Q: What is the target this nanobody is meant to bind?
A: It is a bacterial CdiI immunity protein domain-containing protein, and the chain used here may be only one domain of it. Immunity proteins of this kind protect bacteria from toxins passed between neighbouring cells.

Q: Here are the two starting chains, with residues numbered in sequence from the first one shown.
Target: MINSFESNFPQMYQFLGAWFSDLDYEDLTYKEVVKNYKKAAKSQEIDLLKLEFKEILTKKTIDYKYISHLSNIYFEDETDLLKWLNEIFVYLEKE
Starting nanobody: DVQLQASGGGSVQAGGSLRLSCVASQNLPEGALLGWYRQVPGSQRERVALITEDKIKYAGSVEGRFTISRDNAKNSIYLQMNNLKPEDSAVYYCRALTSGGYWGQGTQVTVSS

The predicted pose of the binder on its target:
């Protein structure tokens, strides 16, 4: 059995790695990044991403150092990461 | 997957101009984040220009000299490079964020002093 973040959460891996890693807050706010993602990604991909967010937020078993590396965003600890993920999830859920 | 084909590189004297083109294999959605990056050997890729639905951003080193644009009818992204300097010499890569992130194969720009 080999579990990797990419294998278990392919939409989250793609979302964090592609849409956040090259940008800084002076280019686009996180809300603006999510807005553009929702207008660029297919609706099926967005739905799968939302399911992955729900699983991650419910289980709370996530390596914040790995996510910091993947997204190029500094998270001080798991609490900091979960707070940010909840904020992003609110942006994804809003229509 | 989106495939990106970059072209338009070449050799030019300092002060000259080049126009880079990047053609996508699929329509680029309205929300796509599109950009041009460059890399010299031994360095990390540097973002040169970004275009979104609402914003255009440039690296300070190219401000006023380079212009990014898109043509949705042609599935294309362009970089007009004016007043080129030797320090602009690099391989230039286009990038598109649609659902994932995709890179073109690169096109060499060489500026002679």
């Amino acid at each position: 059995m080999i579990n990797s973040f990419e294998s278990n959460f392919p939409q989250m891996y793609q979302f964090l790695g592609a849409w956040f890693s090259d940008l800084d807050y002076e280019d686009l706010t996180y809300k603006e990044v999510v807005k553009n993602y929702k207008k660029a990604a297919k609706s099926q991909e967005i739905d799968l991403l939302k399911l992955e967010f729900k699983e991650i937020l419910t289980k709370k078993t996530i390596d914040y150092k790995y996510i910091s590396h993947l997204s190029n965003i500094y998270f001080e600890d798991e609490t900091d990461l979960l707070k940010w993920l909840n904020e992003i999830f609110v942006y994804l859920e809003k229509e | 997957d989106v495939q990106l084909q970059a072209s338009g590189g070449g050799s030019v004297q300092a002060g000259g101009s080049l126009r880079l083109s990047c053609v996508a294999s699929q329509n680029l959605p309205e929300g796509a984040l599109l950009g041009w990056y460059r890399q010299v050997p031994g360095s990390q890729r540097e973002r040169v220009a970004l275009i979104t639905e609402d914003k255009i951003k440039y690296a300070g080193s190219v401000e006023g000299r380079f212009t990014i644009s898109r043509d949705n009818a042609k599935n294309s992204i362009y970089l007009q490079m004016n007043n080129l300097k030797p320090e602009d010499s690099a391989v230039y890569y286009c990038r598109a964020l649609t659902s994932g992130g995709y890179w073109g194969q690169g096109t060499q720009v060489t500026v002679s002093s």
Where do they meet?
A: On the target, the site combines a greasy patch with charged surroundings. Trp19, Ala18, Ala40, Ala41, Leu23 and Leu28 supply the grease; Asp22, Glu26, Asp27 and Glu32 are acidic; Lys35 and Lys39 are basic. In the binder, Leu33 and Leu97 pack against Trp19, and Pro29 against Ala40. Arg47, Lys55 and Arg95 pair with the target's acids, while Glu53 and Asp54 pair with its lysines. Ser99 hydrogen-bonds through its backbone to Gln14 and Trp19, and through its side chain to Glu45. Every structure and every effect described here is computed by a prediction model, not measured.

Q: The starting design is the first baseline. Take lysine 57 to arginine in CDR2 with threonine 98 to isoleucine in CDR3. Lys57 lightly touches the target's Glu26 and Asp27; Thr98 grazes Trp19, Ala40 and Ala41. What happens?
A: The double variant is predicted to bind better, so both mutations carry forward into a new baseline. Arg57 now hydrogen-bonds to the backbone of Glu26, Ile98 keeps its light touches, and the binder's Leu50 packs against Asp27. Arginine probably suits the acidic loop and isoleucine the greasy patch, but the two were not separated.

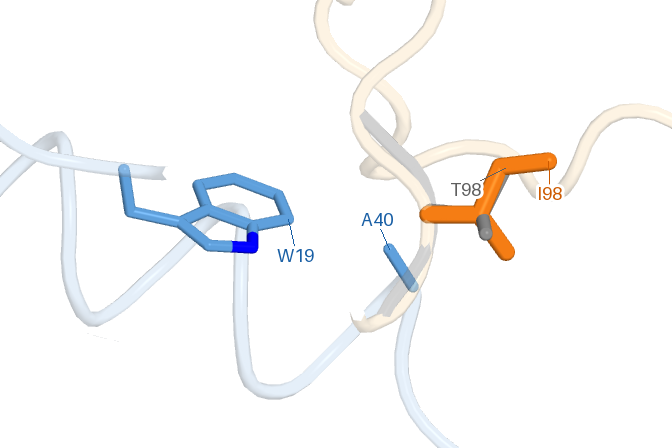
Binder mutation threonine 98 to isoleucine near the target's Trp19 and Ala40, with the old side chain gray, the new one orange and the target blue. Dashes in these pictures mark polar contacts in a single prediction; the description keeps to bonds found in a majority of the models.

Q: Next, aspartate 54 to glutamate in CDR2. Asp54 forms a salt bridge with the target's Lys35. Does the longer acid matter?
A: Hardly: predicted binding is about the same, and the baseline stays as it was. Glu54 gives up the salt bridge and hydrogen-bonds to Asn36 instead. One polar contact seems to stand in for the other.

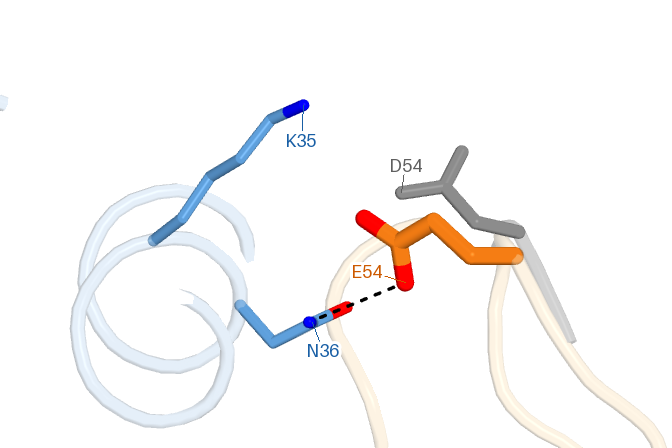
Binder mutation aspartate 54 to glutamate, with the target's Lys35 and Asn36.

Q: What about isoleucine 98 to serine together with glycine 100 to proline, both in CDR3? Ile98 brushes Trp19, Ala40 and Ala41, and Gly100 lightly meets Gln14 and Ala18.
A: This variant is predicted to bind far worse, and the baseline is kept. The model no longer places the binder with confidence, so there are no new contacts to read. Serine is less greasy and proline stiffens a backbone; either could be to blame, and the pair can't be untangled.

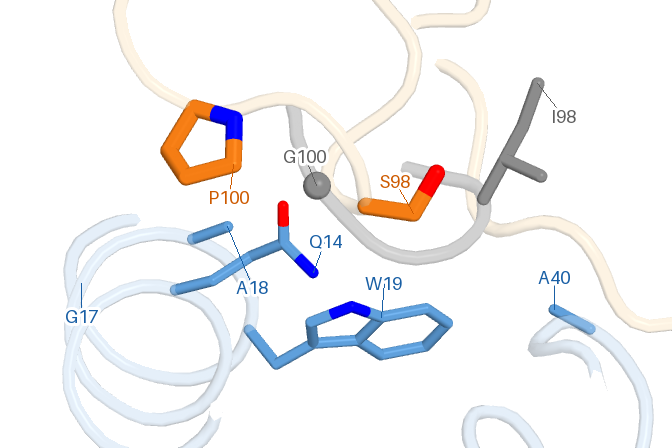
Binder mutations isoleucine 98 to serine and glycine 100 to proline, laid onto the baseline's pose beside the target's Gln14, Ala18, Trp19 and Ala40.

Q: Try a gentler change nearby: glycine 101 to alanine, in CDR3, where the glycine just reaches the target's Ala18.
A: The model sees no real difference in binding, so the baseline does not change. Ala101 still only grazes Ala18. Elsewhere, Tyr37 hydrogen-bonds to Asp22 and Arg95 to the backbone of Ala18, yet these extra bonds bring no predicted gain. One added methyl is probably too small a change to matter here.

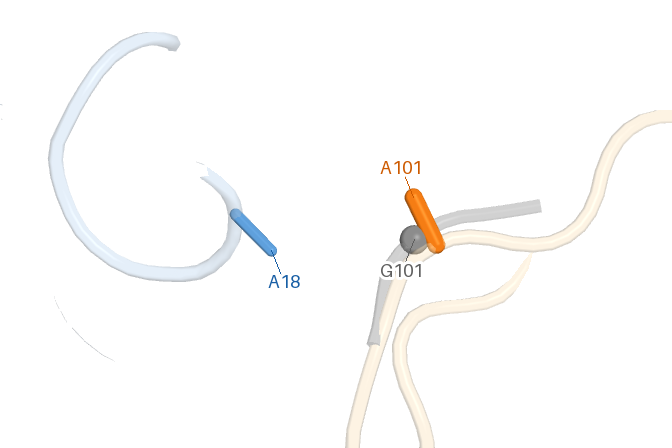
Binder mutation glycine 101 to alanine, facing the target's Ala18.

Q: Now serine 99 to tyrosine in CDR3. Ser99 has backbone hydrogen bonds to Gln14 and Trp19, a side-chain hydrogen bond to Glu45, and packing against Ala41. Would an aromatic ring do more?
A: The tyrosine variant is predicted to bind worse, and the baseline holds. Tyr99 keeps the backbone bond to Trp19 and packs on Ala41 and Glu45, but the hydrogen bonds to Gln14 and Glu45 are gone. The larger side chain's packing probably doesn't repay those losses.

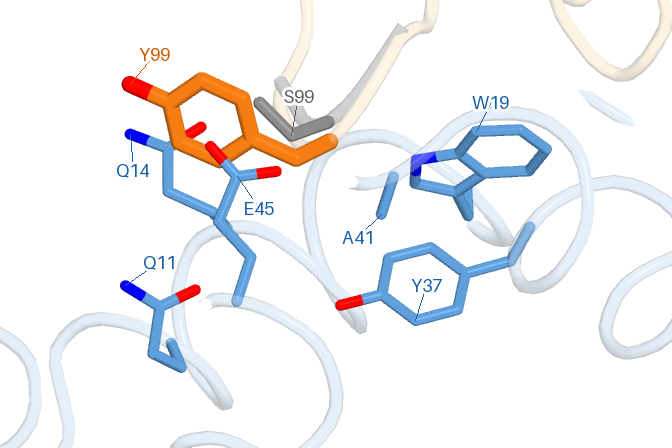
Binder mutation serine 99 to tyrosine, among the target's Gln14, Trp19, Ala41 and Glu45.

Q: Suppose that same tyrosine comes with leucine 33 to alanine in CDR1. In the baseline, Leu33 packs against Trp19 and Asn36.
A: Predicted binding drops much further, to far worse than the baseline, which remains in place. The interface can't be modelled with confidence, so its contacts are unknown. Since the tyrosine alone costs less, trimming Leu33 probably adds harm by removing greasy surface beside Trp19.

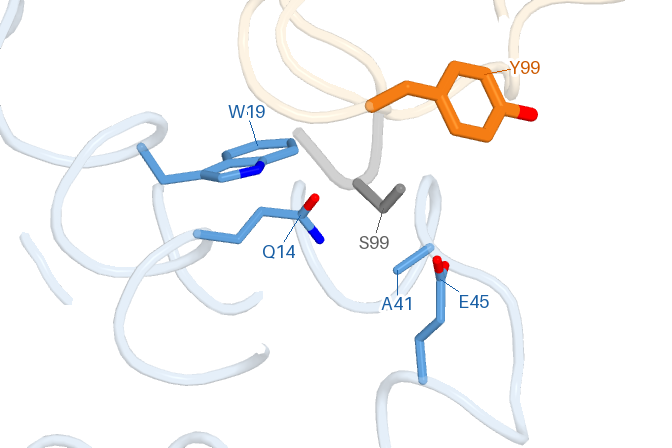
Binder mutation serine 99 to tyrosine from the double variant, laid onto the baseline's pose near the target's Gln14, Trp19, Ala41 and Glu45.

Q: Next, lysine 55 to alanine in CDR2 with leucine 97 to tyrosine in CDR3. Lys55 hydrogen-bonds to the backbone of Asp27 and forms a salt bridge with Glu32; Leu97 packs on Ala18 and Trp19.
A: Far worse binding is the prediction, and neither mutation is kept. No dependable arrangement emerges from the model. Alanine cannot replace the lysine's charge, which may account for part of the loss, but the share due to Tyr97 is unknown.

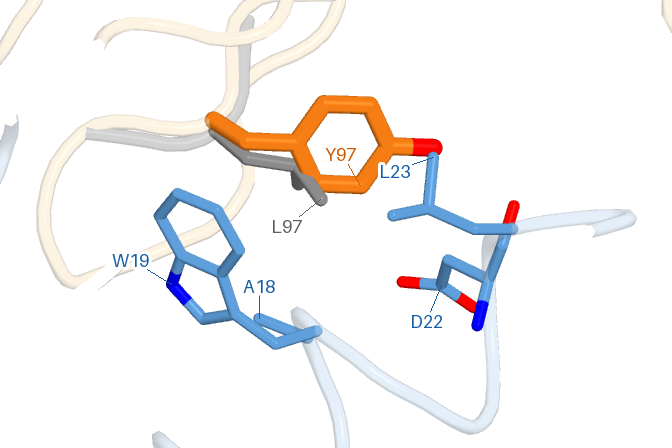
Binder mutation leucine 97 to tyrosine, near the target's Ala18, Trp19, Asp22 and Leu23.

Q: And glycine 31 to tyrosine in CDR1, again with serine 99 to tyrosine? Gly31 lies lightly against Trp19, Asn36, Lys39 and Ala40.
A: This one is predicted to bind far worse, leaving the baseline unchanged, and the model is unsure how the chains would meet. Tyr99 alone is less damaging, so Tyr31 probably makes matters worse, perhaps because a bulky ring has little room where glycine had no side chain.

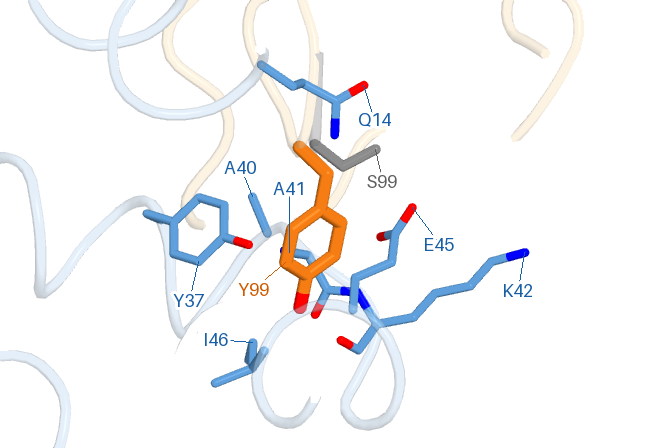
Binder mutation serine 99 to tyrosine from the pair with tyrosine 31, laid onto the baseline's pose beside the target's Gln14, Ala40, Ala41 and Glu45.

Q: How about aspartate 54 to tryptophan in CDR2 plus leucine 97 to lysine in CDR3? Asp54 pairs with Lys35, and Leu97 packs on Ala18 and Trp19.
A: The baseline survives again, as the pair is predicted to bind far worse. Its pose is too uncertain to yield contacts. One mutation removes a negative charge facing a lysine and the other puts a positive charge in a greasy spot; both look unfavourable, but neither can be singled out.

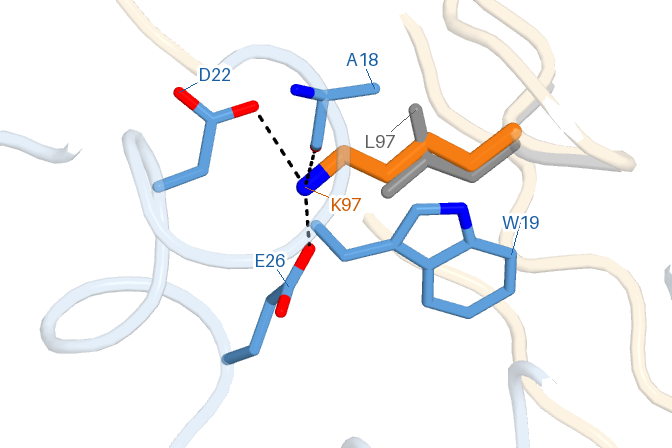
Binder mutation leucine 97 to lysine, with the target's Ala18, Trp19, Asp22 and Glu26.

Q: Consider two neighbours in CDR3: leucine 97 to serine and isoleucine 98 to lysine. Leu97 packs on Ala18 and Trp19, while Ile98 skims Trp19, Ala40 and Ala41.
A: Binding is predicted to be far worse, so the baseline keeps both greasy residues. The model can't settle on a bound arrangement. Polar and charged side chains probably make poor partners for this greasy patch, though the separate effects are not resolved.

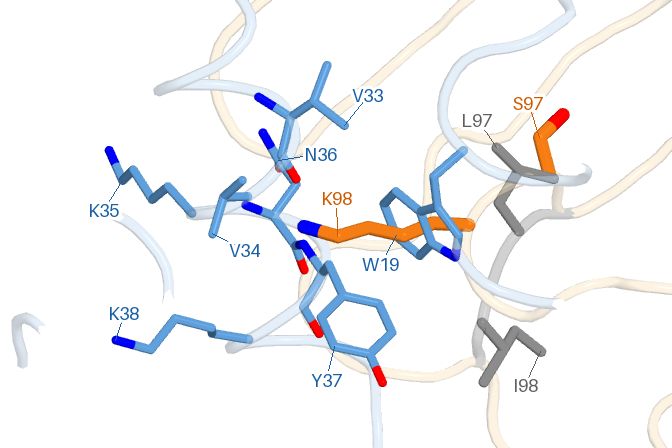
Binder mutations leucine 97 to serine and isoleucine 98 to lysine, laid onto the baseline's pose near the target's Trp19, Lys35 and Asn36.

Q: Then glutamate 53 to tyrosine in CDR2, a single mutation. Glu53 forms a salt bridge with the target's Lys39.
A: It is predicted to bind worse, and the baseline stays. Tyr53 hydrogen-bonds to Lys35 and packs on Asn36 and Lys39, and Gly31 gains a backbone-to-backbone hydrogen bond with Lys39. However, the salt bridges from Glu53 to Lys39 and from Asp54 to Lys35 both disappear. Losing charge pairing probably outweighs the new contacts.

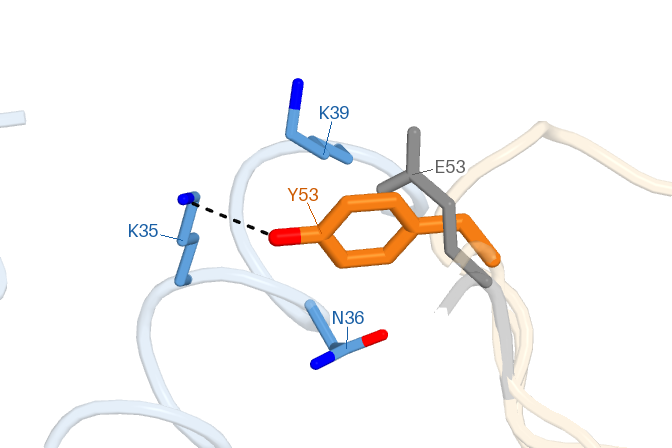
Binder mutation glutamate 53 to tyrosine, with the target's Lys35, Asn36 and Lys39.

Q: Glycine 31 to arginine, on its own this time? The glycine sits in CDR1, lightly against Trp19, Asn36, Lys39 and Ala40.
A: Arginine here is predicted to bind far worse, and the baseline remains. The model offers no trustworthy pose. A long side chain probably doesn't fit where glycine lies close to the target, and its positive charge near Lys39 may not help.

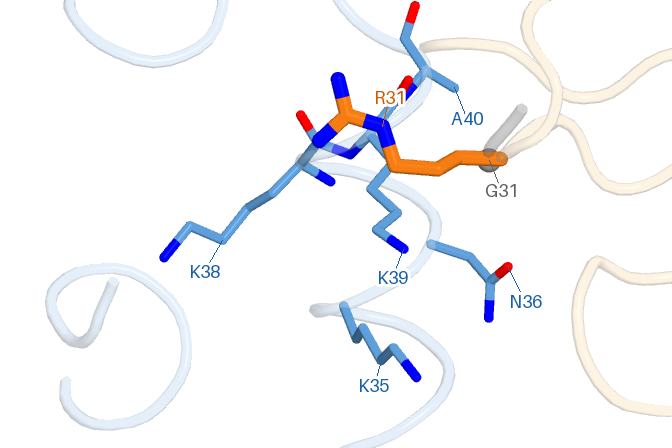
Binder mutation glycine 31 to arginine, laid onto the baseline's pose beside the target's Lys35, Asn36, Lys39 and Ala40.

Q: What of proline 29 to glycine in CDR1 with serine 99 to histidine in CDR3? Pro29 packs on Ala40; Ser99 bonds to Gln14, Trp19 and Glu45 and packs on Ala41.
A: The prediction is far worse binding, and the baseline is untouched. With the pose unreliable, the new contacts are unknown. Glycine lacks the side chain that covers Ala40, which may contribute, but histidine's part can't be separated.

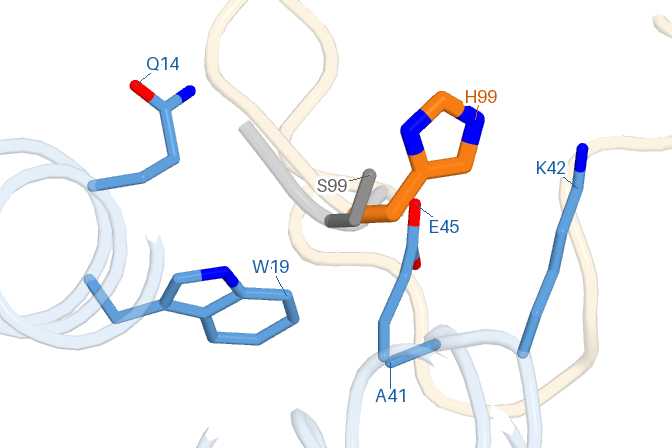
Binder mutation serine 99 to histidine, near the target's Gln14, Trp19, Ala41 and Glu45.

Q: Now leucine 97 to valine in CDR3, a small trim to a side chain that packs on Ala18 and Trp19.
A: Valine is predicted to bind better, and it joins the baseline. Val97 still packs on Ala18 and Trp19, and the binder's Leu33 now also packs on Leu23. The slightly smaller greasy side chain may simply fit better, though the contacts only partly explain the gain.

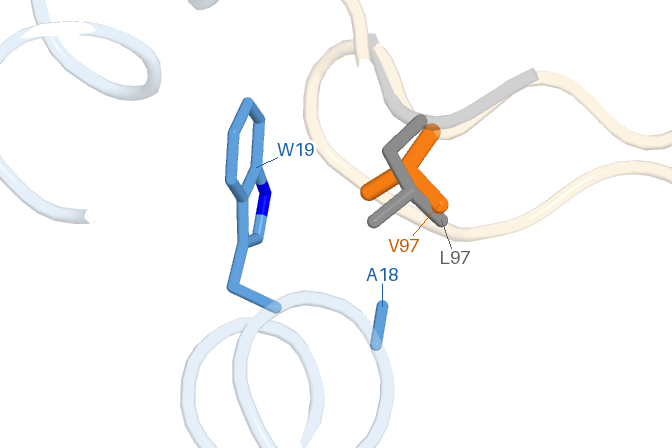
Binder mutation leucine 97 to valine, against the target's Ala18 and Trp19.

Q: With valine 97 in place, try glycine 31 to asparagine in CDR1. The glycine still rests lightly near Trp19, Asn36, Lys39 and Ala40.
A: Even this modest, uncharged side chain is predicted to bind far worse, so glycine stays in the baseline. Again, the model gives no pose worth reading. Lack of room for a side chain is the likeliest reason.

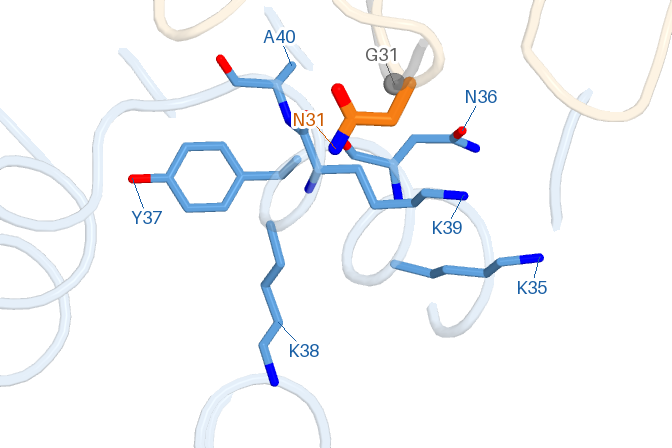
Binder mutation glycine 31 to asparagine, laid onto the baseline's pose near the target's Asn36, Lys39 and Ala40.

Q: And glycine 100 to leucine in CDR3, where the glycine lightly touches Gln14 and Ala18?
A: The leucine variant is predicted to bind worse, and the baseline stands. Leu100 packs on Gln14, but a greasy side chain against a polar one probably gains little.

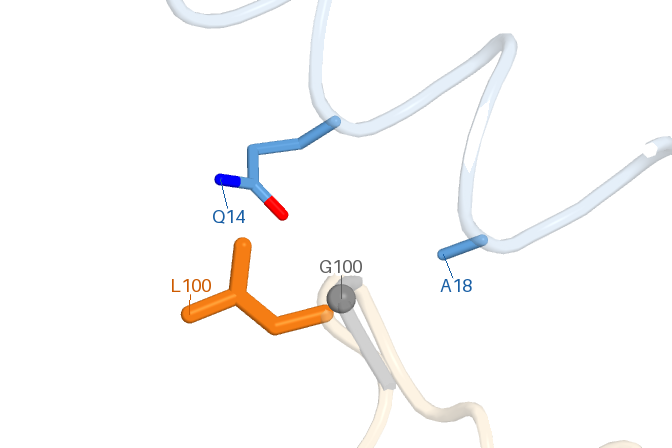
Binder mutation glycine 100 to leucine, with the target's Gln14 and Ala18.

Q: Which design ends up best?
A: The baseline carrying arginine 57, isoleucine 98 and valine 97, which is predicted to bind far better than the starting nanobody.
Final nanobody: DVQLQASGGGSVQAGGSLRLSCVASQNLPEGALLGWYRQVPGSQRERVALITEDKIRYAGSVEGRFTISRDNAKNSIYLQMNNLKPEDSAVYYCRAVISGGYWGQGTQVTVSS

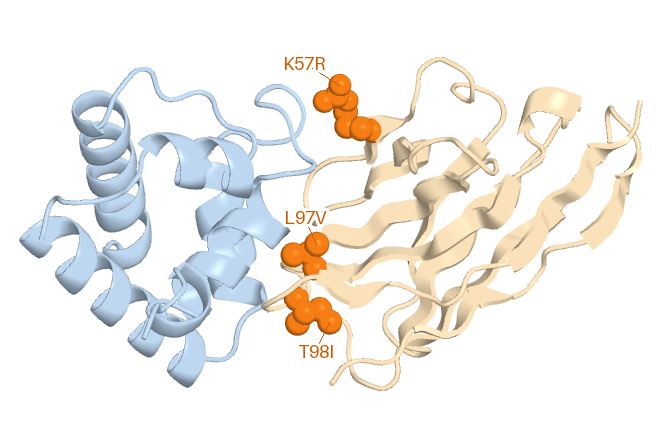
The whole final complex, with the target pale blue, the binder pale orange and the changed side chains as orange spheres.

Q: So what does this target want from a binder?
A: The predictions favor greasy side chains of the right size around Trp19: leucine at 33, valine at 97 and probably isoleucine at 98. Polar or charged replacements at 97 and 98 fared badly, though always in pairs. Around the acidic residues they favor positive charge, with Arg47, Lys55, Arg57 and Arg95 reaching Asp22, Glu26, Asp27 and Glu32; Arg47 and Arg95 were never varied. Facing Lys35 and Lys39, acids suit positions 53 and 54, where glutamate serves about as well as aspartate at 54. Serine fits best of the residues tried at 99, bonding to Trp19 and Glu45. Glycine 31 is best left alone, since every replacement tried there came out far worse, two of them as single mutations. Glycine 100 also looks worth keeping, while glycine 101 tolerates alanine. Above all, avoid bulk where glycine lies close to the target, and avoid trading charge pairs for aromatic packing.